User: The target is a SiaC family regulatory phosphoprotein domain-containing protein from Bacteroidota.

Target sequence: MNPIKIEGTEDTPAVCLDKTIGVFEVSGRSLPEDAAGFYAPILKWLENYAADPNPKTEFTIKLEYFNTASSKLLLDLLTRLEKISNAKILWYSYEDDEDMQEAGQEFSELVEVPFELKNF

Starting minibinder: SREEDEKMMADLDEAAKYIDKSNKLDAENEDPELVERLFDKAMEILMKYPQLRKDYEEATKEAGGDKRALRKLMGRALFRAFILTRKRLA

Computed backbone of the complex, before any changes:
């Protein structure tokens, strides 16, 4: 399946989804004008990937910030990982970013996928 | 009910638009009056819901007159309401 590679901007995250090399990463800042539109191809890619996943999937979230509109789509994205055997979520936050740390904890309570809360 | 959750999700989507714009202006140090007006418009929507009214009362007491602190506390409350409502609809 073809990889997704999206360059980040000031307002949209960088995305790398590549089954062949085993990289699954969303990074940067998420303030898209159309959150549903931005995340739609990512959600579709994960749906297709879930039909024949790698033996191990480590999905990395390295977001420095996300707006409220993005939070719904992030939940949808992380929930899609529930269908993938042997998936785990690596949630990165800066040590002094209490809001991002709390967001990671709250997502981990709603999503039935193991989280590792890590520091940048 | 699902119908109630769908209405709540629509209201939360609208409130999120106001909050996201307010936060962007605040981060840019632009138009502090518009920052507050956008925040107030979001609160008008959220006050339709008893839990969010309770959250607002608690946040107001905790903020102690600090407007930025109030906006931060209510941003957390909106985030929680938004993802919990989305999960119920899933």
């Amino acid at each position: 399946m073809n990889p997704i590679k999206i360059e980040g901007t000031e307002d949209t995250p960088a995305v790398c989804l590549d089954k062949t090399i085993g990289v699954f990463e969303v990074s940067g800042r998420s303030l898209p004008e159309d959150a549903a539109g931005f995340y739609a191809p990512i959600l579709k890619w994960l749906e297709n990937y879930a039909a024949d996943p790698n033996p191990k999937t480590e999905f990395t979230i390295k977001l420095e910030y996300f707006n409220t509109a993005s939070s719904k789509l992030l939940l949808d994205l992380l929930t899609r990982l529930e269908k993938i055997s042997n998936a785990k979520i690596l949630w990165y936050s800066y040590e002094d970013d209490e809001d991002m740390q709390e967001a990671g904890q709250e997502f981990s309570e709603l999503v039935e996928v193991p989280f590792e809360l890590k520091n940048f | 009910s699902r119908e109630e959750d769908e209405k709540m999700m629509a209201d939360l989507d609208e409130a999120a638009k106001y909050i996201d714009k307010s936060n962007k202006l605040d981060a840019e140090n632009e138009d502090p009056e518009l920052v507050e007006r956008l925040f107030d418009k979001a609160m008008e929507i959220l006050m339709k819901y008893p839990q969010l009214r309770k959250d607002y009362e608690e946040a107001t007491k905790e903020a102690g007159g600090d407007k930025r602190a109030l906006r931060k506390l209510m941003g957390r409350a909106l985030f929680r309401a938004f993802i919990l409502t989305r999960k119920r609809l899933a």

Where do they meet?

Model: Binder helices 1 and 4 cover a mostly helical site. Helix 1 meets target Asn67, Thr68, Ala69 and Lys72. Helix 4 lies over a hydrophobic patch around target Leu75, Phe107 and Leu110, bordered by acidic Asp76, Asp99, Glu102 and Glu106. Every structure and effect described here is computed rather than measured.

User: Each round changes the template, the best design so far. Identify the impact of R76N with R86I on binding strength.

Model: Predicted binding strength drops sharply. Binder Arg76 forms salt bridges with target Asp99 and Glu102, while Asn76 finds no lasting partner. Binder Ile86 still touches target Lys72 and Leu75 but loses the bridge to Asp76. Lost charge pairing is the likely cost.

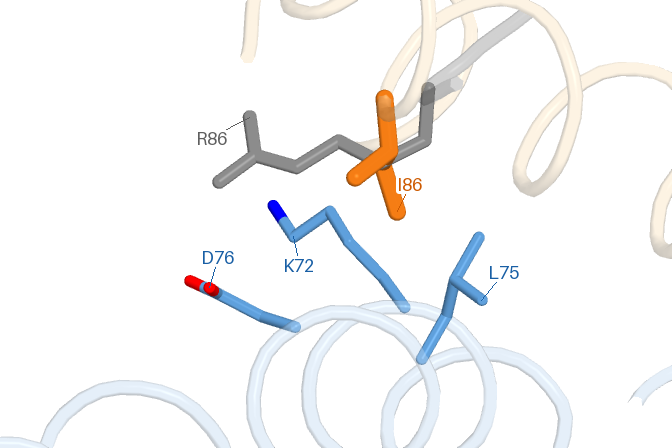
R86I near target Lys72, Leu75 and Asp76, with the old side chain gray, the new one orange and target residues blue. Only one of the repeated predictions is pictured each time, with dashes for its possible hydrogen bonds; only those that persist from model to model count as bonds in the text.

User: Say whether R76H with F79V raises binding.

Model: It doesn't; predicted binding falls steeply. Binder His76 gives up the salt bridges, and Val79 reaches target Ser71 and Leu75 but not Phe66 or Phe107, which the larger phenylalanine touches. The binder also shifts on the site.

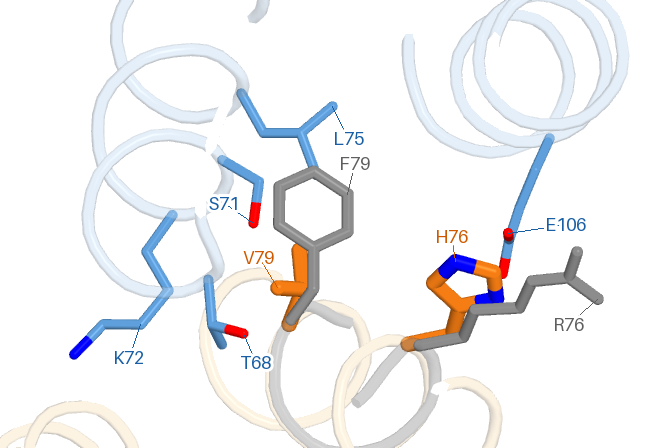
F79V and R76H near target Ser71, Leu75 and Glu106.

User: Is the interaction likely to be reinforced by D20K?

Model: No, likely badly undermined. Binder Asp20 hydrogen-bonds to target Thr68 and to the backbone of Thr68 and Ala69. A short carboxylate suits the exposed backbone amides at the start of a helix, and lysine presumably cannot fill that role. The variant has no reliable placement.

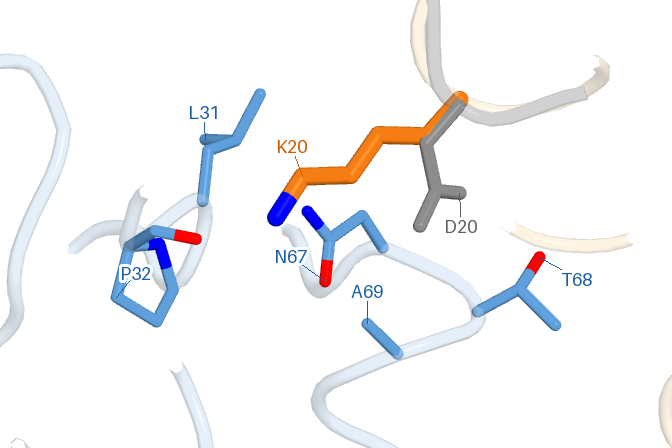
D20K laid onto the template's pose, near target Asn67, Thr68 and Ala69.

User: What does R80V do to binding strength?

Model: It decreases greatly in the prediction. Binder Arg80 lies against target Glu106 and forms a salt bridge with it, whereas Val80 only grazes it. Length and positive charge both seem useful at this acidic edge.

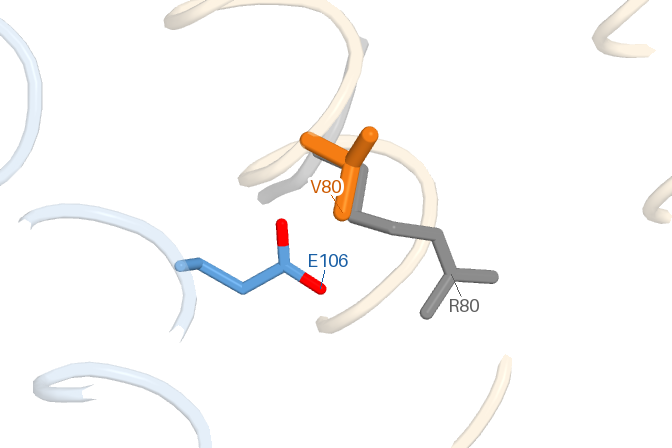
R80V beside target Glu106.

User: Say whether D20T with K87Q raises binding.

Model: It doesn't; modelled binding is far weaker, with no dependable pose. The changes remove the carboxylate of binder Asp20 and the charge that pairs binder Lys87 with target Glu82. Either loss could be responsible.

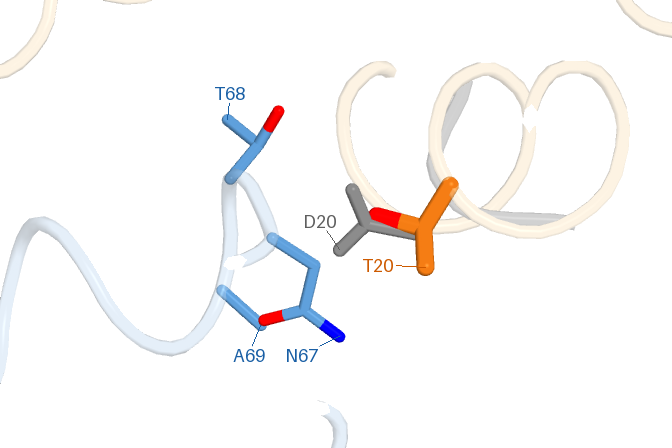
D20T laid onto the template's pose, near target Asn67, Thr68 and Ala69.

User: Is I83Y likely to reinforce the interaction?

Model: Yes, likely reinforced, and this becomes the template. Binder Ile83 touches target Ser71, Phe107 and Leu110; Tyr83 rests against Leu75 and Leu110. Binder Phe79 also gains those leucines while leaving target Phe66 and Ala103. The larger ring may help cover the hydrophobic patch.

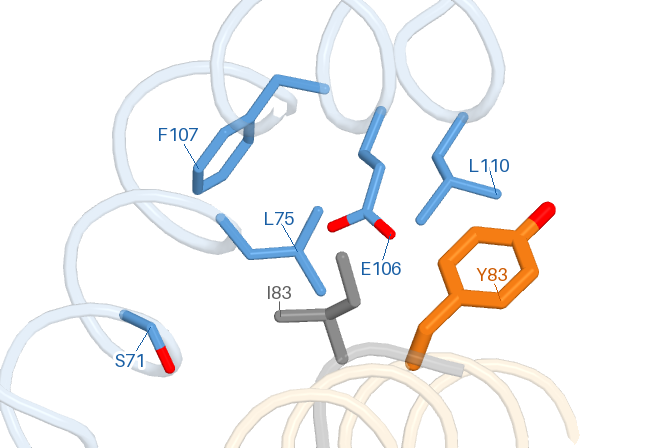
I83Y among target Ser71, Leu75, Glu106, Phe107 and Leu110.

User: Identify the impact of R76K with L84H.

Model: Predicted binding strength increases, and both changes join the template. Binder Lys76 keeps the bridge to target Glu102 but loses the one to Asp99, while binder position 84 has no stable contact before or after. These contacts don't explain the gain.

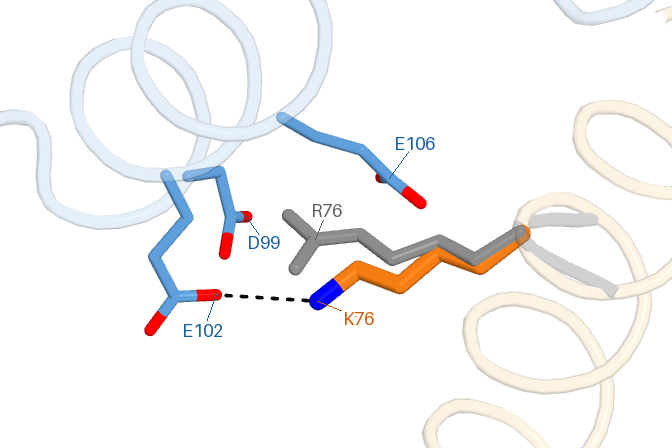
R76K near target Asp99, Glu102 and Glu106.

User: Does F82K with R86W raise binding?

Model: It doesn't; expected binding is much lower, and the binder cannot be placed reliably. In the template, binder Phe82 lies against target Lys72, and binder Arg86 bonds with target Asp76 and Thr79. Putting lysine beside lysine while removing a salt bridge probably spoils the charge match.

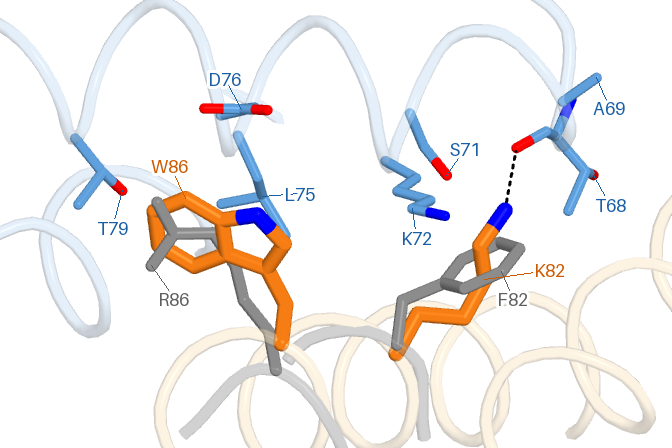
R86W and F82K near target Lys72, Leu75, Asp76 and Thr79.

User: Is the interaction likely to be reinforced by G75Q with Y83L?

Model: No, likely undermined. Binder Gly75 skims target Thr68, and Gln75 makes no lasting contact. Binder Leu83 touches target Ser71 and Phe107 as well as both leucines, but binder Phe79 loses target Leu75. Touching more residues need not mean a better fit, though neither change is tested alone.

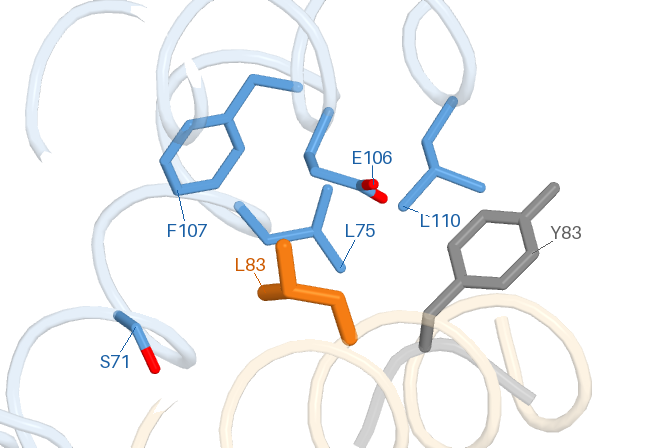
Y83L among target Ser71, Leu75, Phe107 and Leu110.

User: How does A90L affect binding strength?

Model: Predicted strength is essentially unaffected, so the template stays. At the binder's C-terminus, neither alanine nor leucine holds a contact with the target.

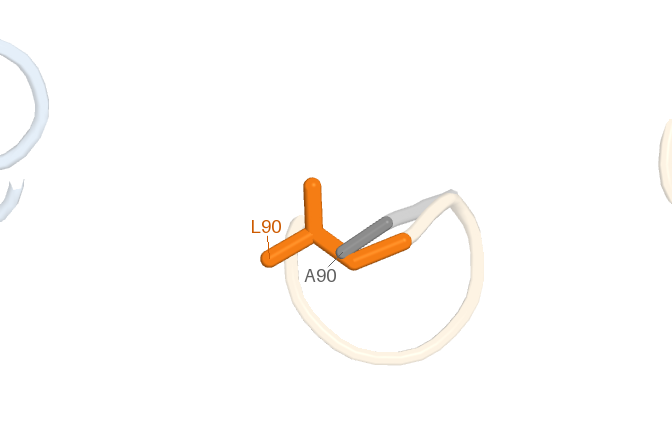
A90L, with no target residue close enough to draw.

User: Say whether F79R with F82I raises binding.

Model: It does in the prediction, and both are carried forward. Binder Arg79 leaves the hydrophobic patch to lie along target Phe66 and Thr68, hydrogen-bonding to the Phe66 backbone. Binder Ile82 keeps the contact with target Lys72. Binder Tyr83 gains target Ser71 and Glu106, and binder Lys76 gains Asp99, although binder Arg80 loses its bridge to Glu106. The backbone bond may help, but the credit belongs to the pair.

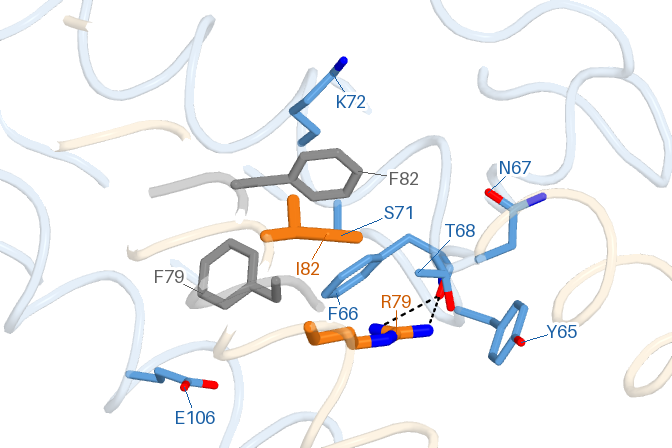
F79R and F82I near target Phe66, Thr68, Ser71 and Lys72.

User: Is D20H with I82Q likely to reinforce the interaction?

Model: No, likely severely undermined, with no trustworthy pose. Histidine probably cannot reproduce binder Asp20's hydrogen bonds around target Asn67, Thr68 and Ala69, and glutamine makes the nonpolar neighbor of target Lys72 polar.

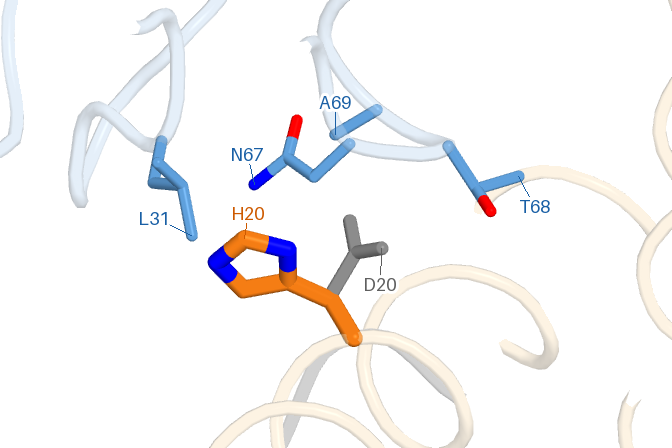
D20H laid onto the template's pose, near target Asn67, Thr68 and Ala69.

User: Identify the impact of I82R with R86Q.

Model: Computed binding strength decreases greatly, and the binder's position becomes uncertain. Binder Arg82 would bring like charge toward target Lys72, while Gln86 cannot keep arginine's salt bridge to target Asp76. Both may contribute.

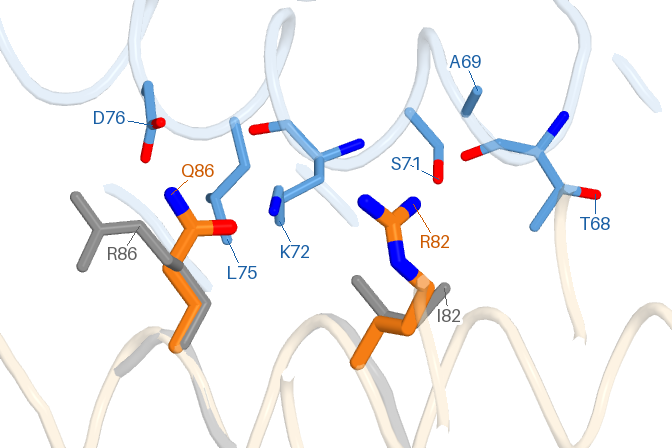
R86Q and I82R laid onto the template's pose, near target Lys72, Leu75 and Asp76.

User: Does A16S with I82D raise binding?

Model: It doesn't; predicted binding is far lower, with no settled pose. Binder Ala16 sits against target Thr68, and binder Ile82 against target Lys72. Aspartate could in principle pair with that lysine, so nonpolar contact may matter more, though the serine could also be at fault.

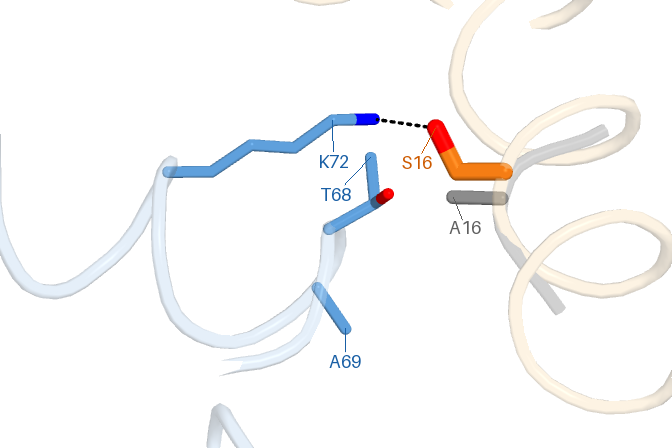
A16S near target Thr68, Ala69 and Lys72.

User: Is the interaction likely to be reinforced by R86Y?

Model: No, likely left as is, and the template keeps Arg86. Tyrosine trades the salt bridge to target Asp76 for a hydrogen bond, keeps target Leu75, and touches Thr79 instead of Lys72. The exchange appears about even.

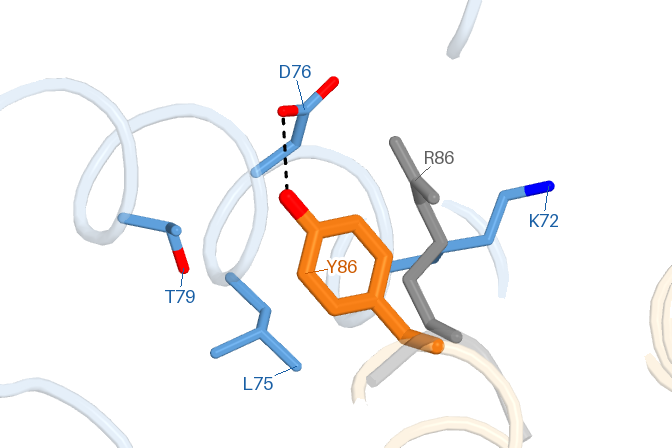
R86Y near target Lys72, Leu75, Asp76 and Thr79.

User: What is the impact of E6K together with R86Y?

Model: Modelled binding strength is about the same, and neither is kept. Binder Tyr86 repeats those contacts, and binder position 6 engages no target residue steadily with either charge.

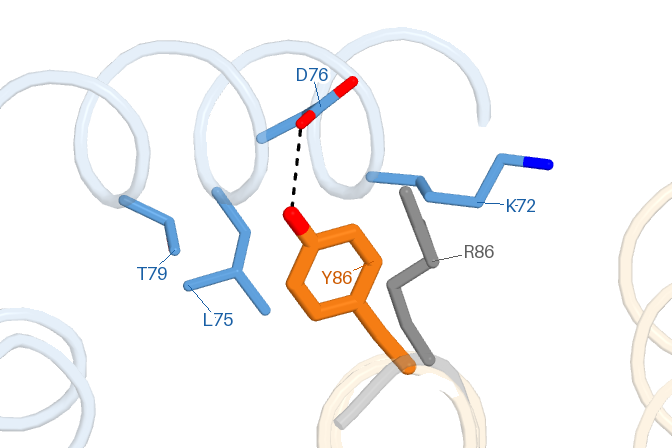
R86Y beside target Lys72, Leu75, Asp76 and Thr79.

User: Say whether R79D with Y83S raises binding.

Model: It doesn't; expected binding drops heavily, and no clear pose emerges. Aspartate cannot donate binder Arg79's hydrogen bond to the target Phe66 backbone, and serine is probably too small to replace binder Tyr83 over the hydrophobic patch.

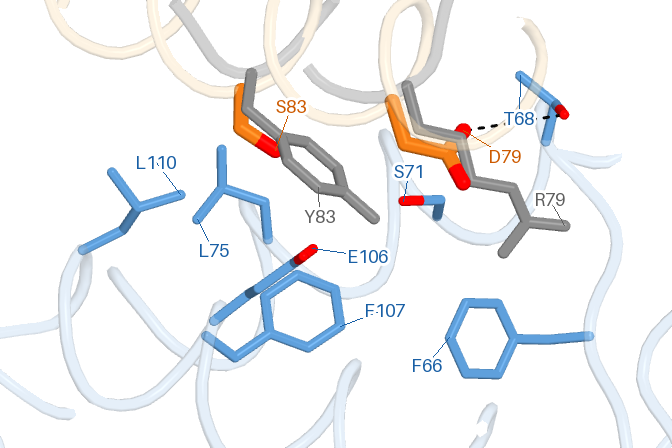
Y83S and R79D near target Phe66, Leu75, Phe107 and Leu110.

User: Is R79L likely to reinforce the interaction?

Model: No, likely strongly undermined. Binder Leu79 touches only target Ser71, losing the Phe66 backbone bond. The binder shifts, and its Met9 and Ala16 leave target Lys72 and Thr68. This single change suggests that arginine's reach and hydrogen bonding help position the binder.

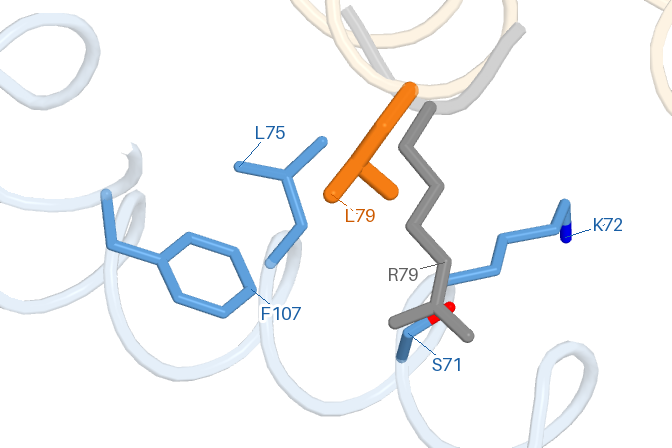
R79L near target Ser71, Lys72, Leu75 and Phe107.

User: Identify the impact of L78M with I82N.

Model: Predicted binding strength decreases sharply. Binder Met78 and Asn82 still touch target Thr68 and Lys72 respectively, but the binder moves. Its Arg79 leaves target Phe66 for Glu106, its Lys24 loses the bridge to target Asp11, and its Arg86 nears the like charge of target Lys72. That rearrangement may explain the loss.

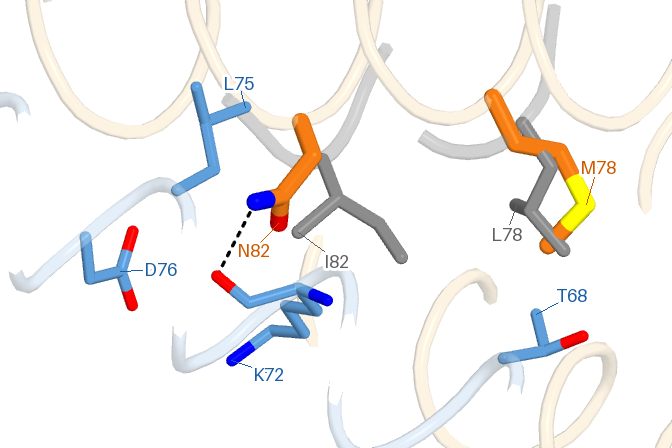
I82N and L78M near target Thr68, Lys72, Leu75 and Asp76.

User: Which design is best overall?

Model: The template carrying R76K, F79R, F82I, I83Y and L84H. It is predicted to bind far better than the start, with a confidently modelled interface.

Its sequence: SREEDEKMMADLDEAAKYIDKSNKLDAENEDPELVERLFDKAMEILMKYPQLRKDYEEATKEAGGDKRALRKLMGKALRRAIYHTRKRLA

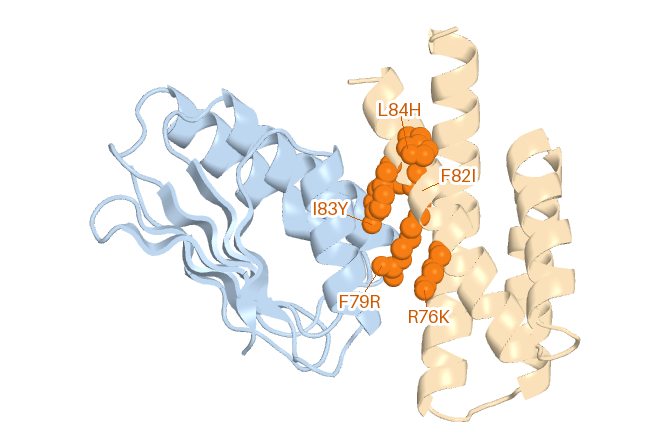
The whole final complex, with the target pale blue, the binder pale orange and side chains that differ from the start as orange spheres.

User: What does this target want from a binder?

Model: The predictions favor aspartate at binder position 20, hydrogen-bonding around target Thr68, and tyrosine at 83, covering target Leu75, Phe107 and Leu110. Alongside binder Ile82, they favor arginine at 79, reaching the target Phe66 backbone. Binder position 82 seems to need a nonpolar side chain against target Lys72: every polar or charged replacement fares far worse, though each comes with another change.

Along the target's acidic border, they favor positive side chains at binder positions 76 and 80, and arginine or tyrosine at 86 to bond with target Asp76. Binder positions 6 and 90 appear to matter little. The predictions argue against replacing binder Asp20, shortening 79 or 83, making 82 polar, or removing the charges that face target Asp99, Glu102 and Glu106.